Mutating a nanobody against ribosomal protein uL29

The target is large ribosomal subunit protein uL29 from Candidatus Uhrbacteria.

Target sequence: MDANTLRTKSREILAQDLKEAQARLKELRFKLSSNQLKDVRELRELKRGIARINTILAQTSKDEAGTSV

Starting nanobody, numbered sequentially along the chain: QVQLVESGGGLVQAGDSLRLACAASGITFSSYAMGWFRQAPGKEREYIARIMASIGYAYYADSVKGRYTISRDNAKNTAYLQMNSLKPEDTANYYCAATPAGTIATRPEEYDYWGQGTQVTVSS

All structures and effects on binding are computed predictions, untested by experiment.

Carrying S30W in CDR1 and R50N in CDR2, the nanobody is predicted to form a less stable complex than the starting design. Binder S30 only grazes target I13, whereas R50 makes a salt bridge with target E20. The variant cannot be placed reliably on the target, but losing that charge pair is a plausible cause.

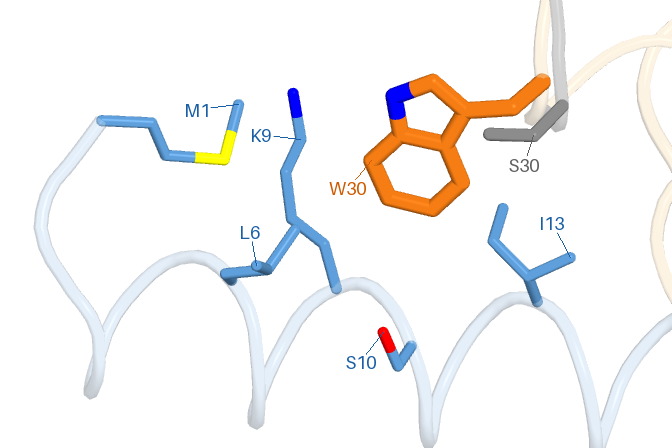
S30W near target K9, S10 and I13, with the old side chain gray, the new one orange and target residues blue. Throughout, dashed lines are the polar contacts of just the one model drawn; the text follows the consensus of the predictions, so the two can differ.

With Y57S and A58R in CDR2, predicted binding is down from the starting design. Binder Y57 lies against target R24, E42 and L46 and hydrogen-bonds to E42, while A58 has no lasting contact. The new contacts are uncertain, though serine is probably too small to cover the same surface.

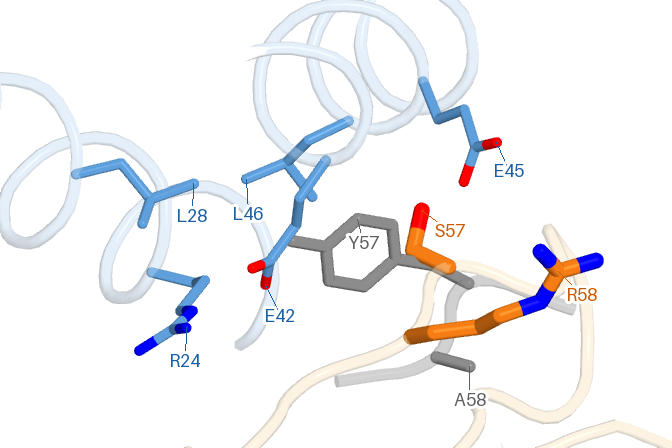
Y57S and A58R with target R24, E42, E45 and L46.

The S30K and R50H variant is expected to bind far more weakly than the starting design. Histidine is shorter than arginine and mostly neutral, a poor substitute opposite target E20. With no dependable model of the complex, a contribution from binder K30 cannot be excluded.

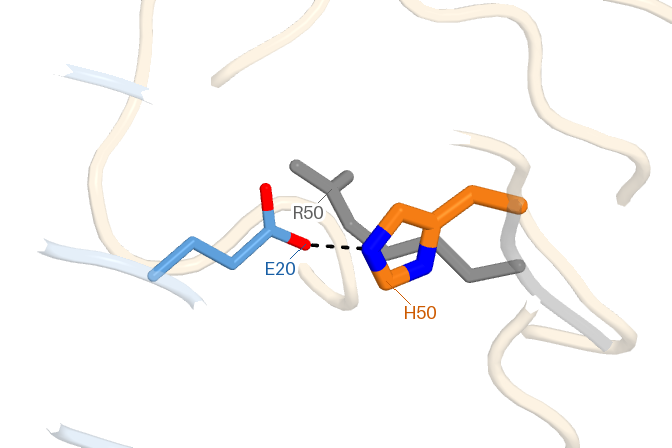
R50H with target E20.

With S54G in CDR2 and T99S in CDR3, the nanobody is predicted to bind more strongly, and this becomes the best design so far. Binder G54 gives up a side-chain hydrogen bond to target D17 but keeps the backbone one. Binder M52 now touches D17, and new backbone hydrogen bonds join binder I55 to D17 and binder G102 to target E20, although binder S31 eases away from target I13. Glycine may let the loop settle closer. Position 99 makes no lasting contact either way, but could act indirectly.

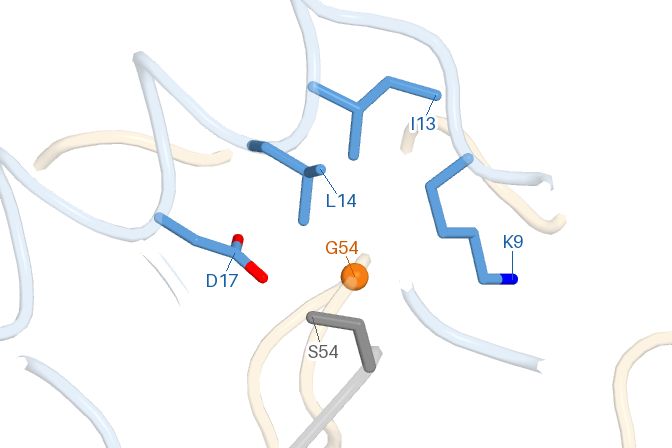
S54G with target I13, L14 and D17.

For modeled binding, adding M52Q and A101Y is very harmful. Binder M52 rests on target D17, E20 and A21, and A101 in CDR3 rests on target Q16. No clear binding arrangement emerges. A polar amide may replace methionine poorly, or tyrosine may crowd the helix.

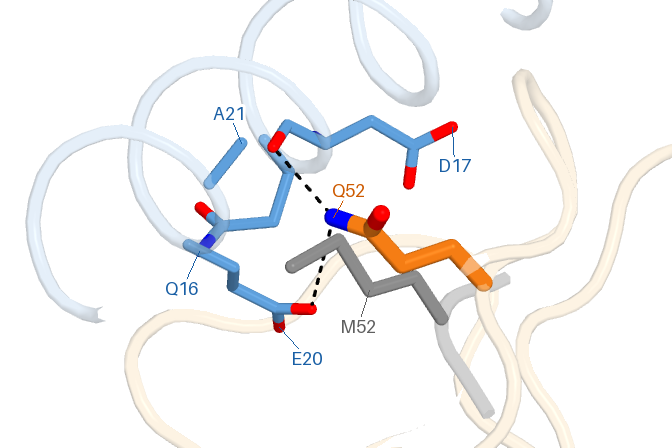
M52Q with target D17, E20 and A21.

Carrying T103R and I104F in CDR3, the modeled complex appears about as stable as that of the best design so far, and neither mutation is kept. Binder position 103 still only brushes target E20. Binder F104 retains isoleucine's contacts with target A23 and R24 and also reaches E27, without evident benefit.

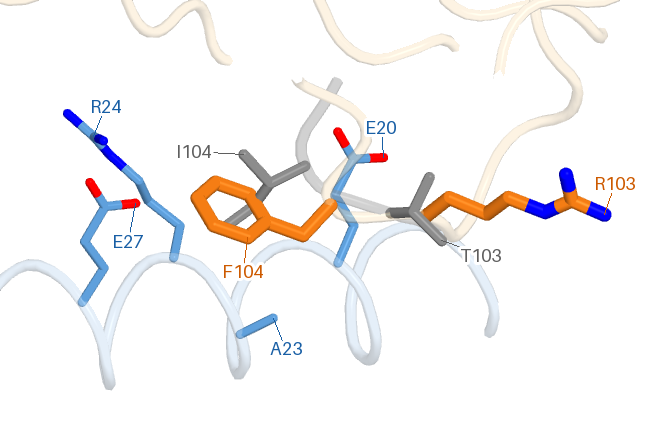
T103R and I104F with target E20, A23, R24 and E27.

R50Q and I55H on the binder send predicted binding sharply down. Glutamine cannot form the salt bridge with target E20, and histidine puts a polar ring where isoleucine meets target G49 and I53. Either could explain the drop, and the variant's own contacts are unresolved.

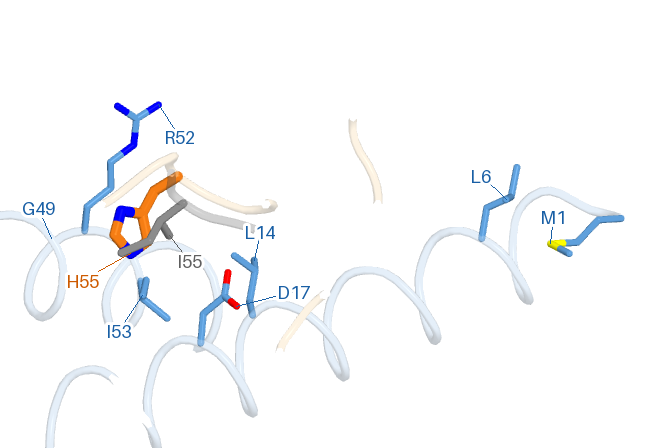
I55H with target D17, G49 and I53.

The I55M and Y57K variant is expected to bind much more weakly than the best design so far. Its placement is uncertain. Flexible chains replace a branched side chain on target G49 and I53 and a ring on target E42, E45 and L46. Lysine might seem suited to those glutamates, but shape may matter more here than charge.

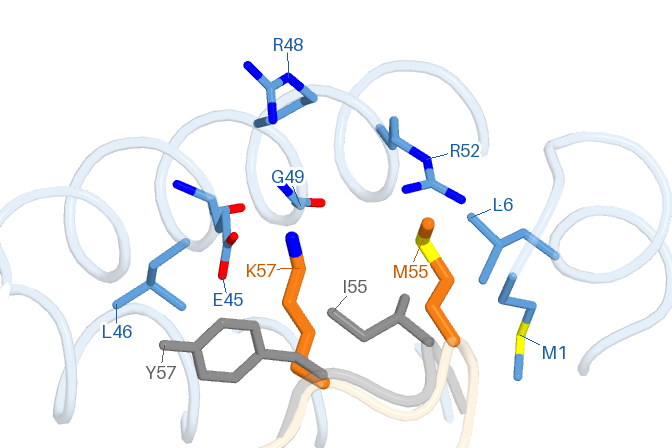
I55M and Y57K laid onto the earlier design's pose, with target E45, L46 and G49.

With G54K and G102Y, the nanobody is predicted to bind far less strongly. Both glycines make backbone hydrogen bonds, G54 to target D17 and G102 to target E20. The variant yields no trustworthy structure. One possibility is that tyrosine has no room where CDR3 approaches the helix, though the lysine's effect is not separated.

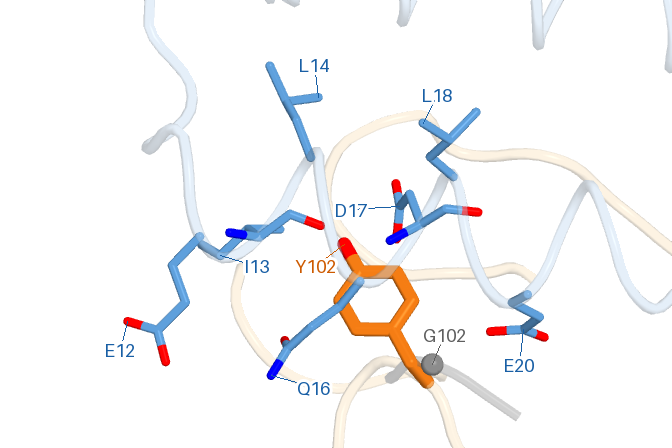
G102Y laid onto the earlier design's pose, with target Q16, D17 and E20.

For computed binding, the pair S30V and Y59R is harmful. Binder V30 gains contact with target I13, but R59 in CDR2 loses tyrosine's hydrogen bond to target E20 and brings a positive charge beside target R24. The lost bond and the repulsion probably outweigh the added packing.

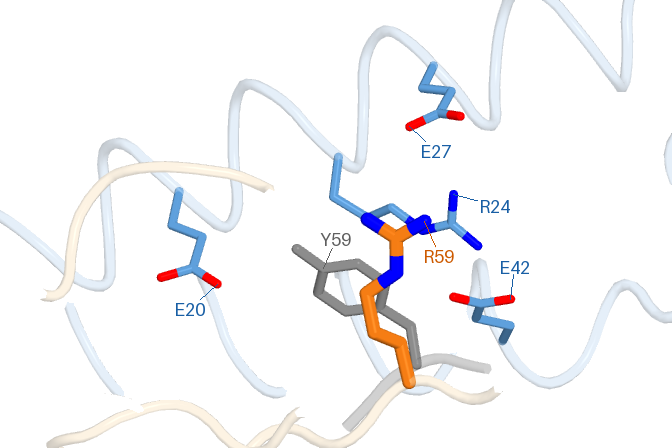
Y59R with target E20 and R24.

Carrying S31E and Y59F, the modeled complex appears less stable than that of the best design so far. Binder E31 only skims target K9 and I13. Binder F59 stays against target R24 but lacks the hydroxyl that bonds to E20, which suggests that this group is useful. Binder Y57 also shifts its hydrogen bonding from target E42 to the backbone of E45 and L46.

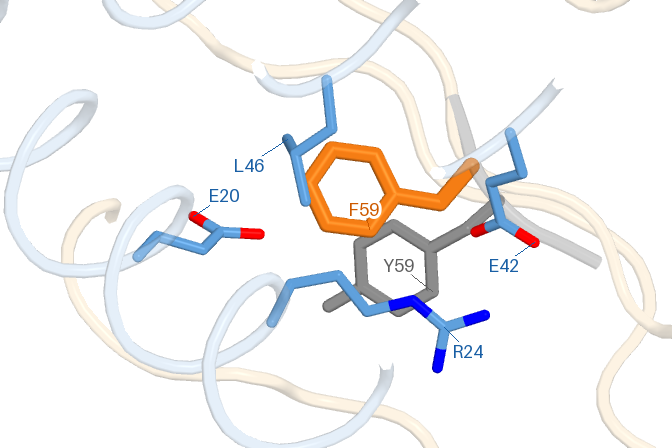
Y59F with target E20, R24, E42 and L46.

S31W and G56L on the binder leave predicted binding flat, and neither is kept. Tryptophan spreads over target M1, K9 and I13, where serine hardly reaches I13, and binder position 56 remains without a steady partner. Covering more of this edge does not necessarily help.

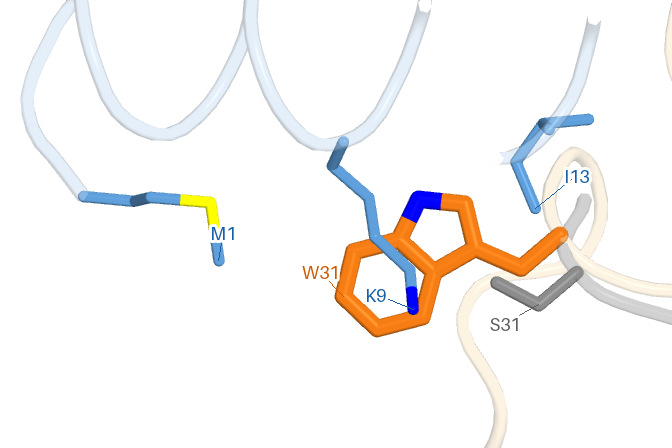
S31W with target M1, K9 and I13.

The Y57F and I104S variant is expected to bind on par with the best design so far, and is set aside. Binder F57 loses the hydrogen bond to target E42 but still lies on E42, E45 and L46. Binder S104 trades contact with target A23 and R24 for a hydrogen bond to E27. Both changes seem tolerated, unless their effects cancel.

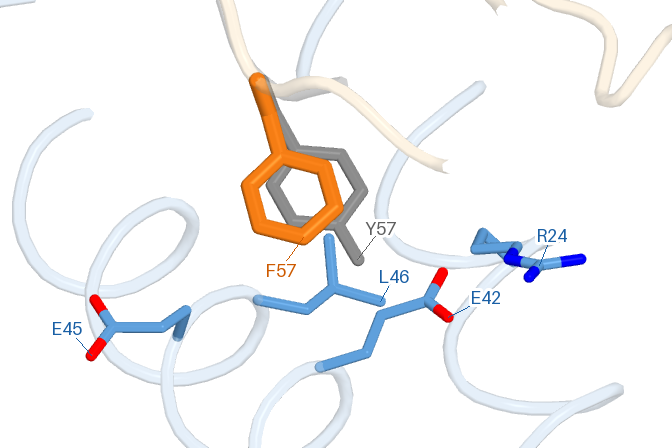
Y57F with target R24, E42, E45 and L46.

With G54R and Y57F, the nanobody is predicted to bind more strongly, making this the best design so far. Binder R54 keeps the backbone bond to target D17, lies along S10, I13 and L14, and hydrogen-bonds to S10. Binder A53 gains a backbone bond to D17 and S31 returns to target I13, while binder I55 loses contact with target G49. F57 again keeps the ring's packing without the hydrogen bond. The new contacts point to arginine, with its long stem and polar tip, as the likelier contributor, although it is not tested alone.

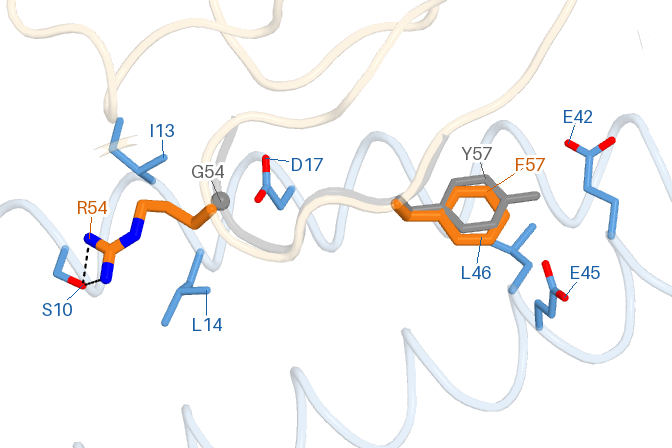
G54R and Y57F with target S10, I13, L14, D17, E42 and L46.

For modeled binding, adding I55H and I104W is very damaging. Binder I55 sits against target D17 and I53, and I104 against target A23, R24 and E27. The new contacts cannot be assigned. Both designs containing I55H fare badly, which casts suspicion on histidine, but tryptophan may also be too bulky.

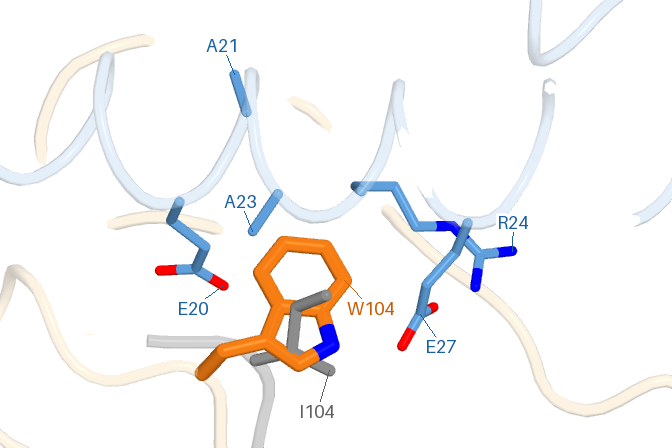
I104W laid onto the earlier design's pose, with target A23, R24 and E27.

Carrying Y59D and T103S, the complex is predicted to be far less stable than that of the best design so far. Its geometry is unresolved. Binder T103 hardly meets target E20, so aspartate is the likelier cause: it removes the ring from target R24 and replaces a hydrogen-bond donor to E20 with a like charge.

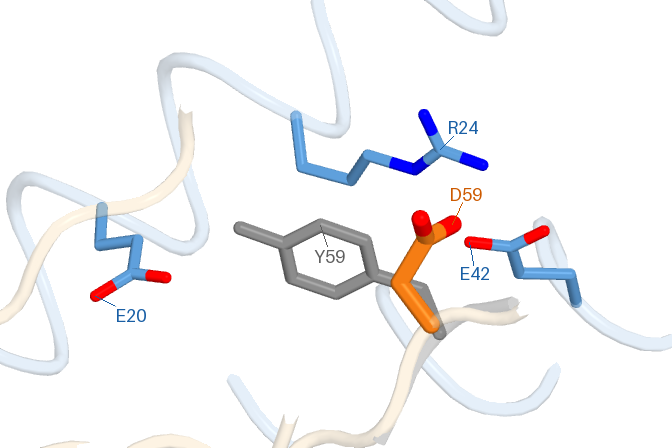
Y59D laid onto the earlier design's pose, with target E20, R24 and E42.

R50D and Y59F on the binder bring computed binding steeply down. Together they remove the salt bridge and the hydroxyl bond to target E20, and aspartate may repel that glutamate. This reading rests on the old contacts, since the variant has no reliable placement.

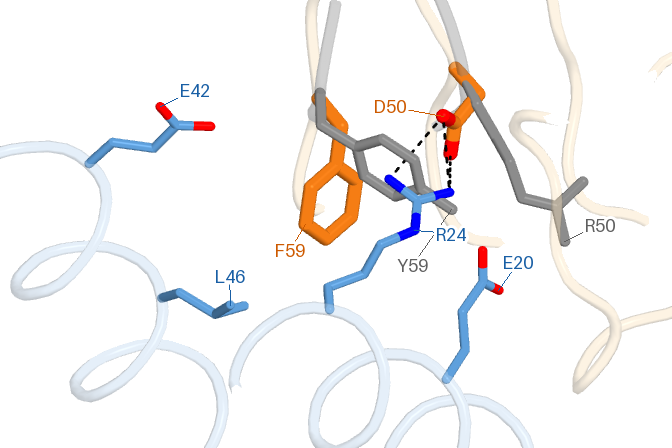
R50D and Y59F with target E20, R24 and E42.

The F57H and A101P variant is expected to bind more strongly than the best design so far, and both mutations are kept. Binder H57 restores a hydrogen bond to target E42 and stays against E42 and L46, though it leaves E45. Binder P101 settles on target I13 and Q16, which alanine only brushed, and may stiffen CDR3. The gain comes despite a lost salt bridge between framework K65 and target E42, and cannot be assigned to either mutation alone.

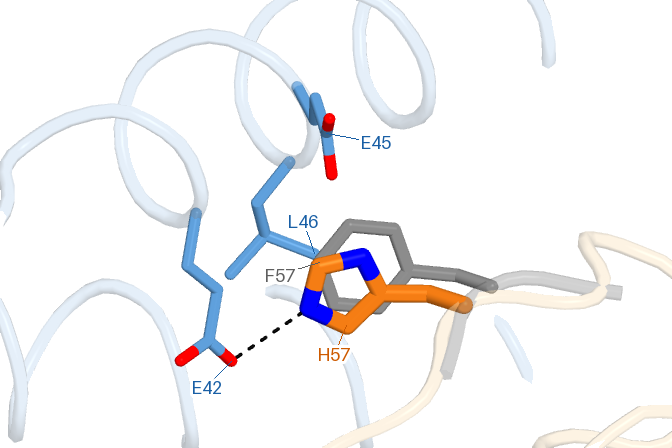
F57H with target E42, E45 and L46.

This is the best design overall, differing from the start by S54R, Y57H, T99S and A101P. Its predicted binding is far better than the starting design's, and its interface is modeled with moderate confidence.

Final sequence: QVQLVESGGGLVQAGDSLRLACAASGITFSSYAMGWFRQAPGKEREYIARIMARIGHAYYADSVKGRYTISRDNAKNTAYLQMNSLKPEDTANYYCAASPPGTIATRPEEYDYWGQGTQVTVSS

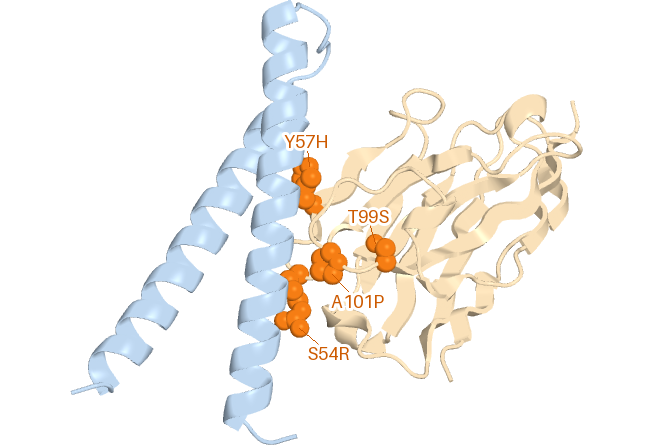
The final complex, with the target pale blue, the binder pale orange and side chains that differ from the start as orange spheres.

The predictions favor a binder organized around the target's acidic D17 and E20. The backbone of binder residues 53 to 55 engages D17, while E20 receives a positive charge from R50, a hydroxyl from Y59 and a backbone bond from G102. Around this center they favor hydrophobic M52 and I55, arginine at 54 reaching along the target helix, a ring at 57 against target E42 and L46, and compact proline at 101. Binder positions 31 and 104 seem more permissive, although enlarging them brings no predicted gain.

Because the mutations come in pairs, these preferences are inferences. The predictions argue against removing the charge at binder position 50, replacing tyrosine at 59 or giving up the ring at 57. They also disfavor polar side chains at 52 or 55 and bulky aromatics at 101 or 102.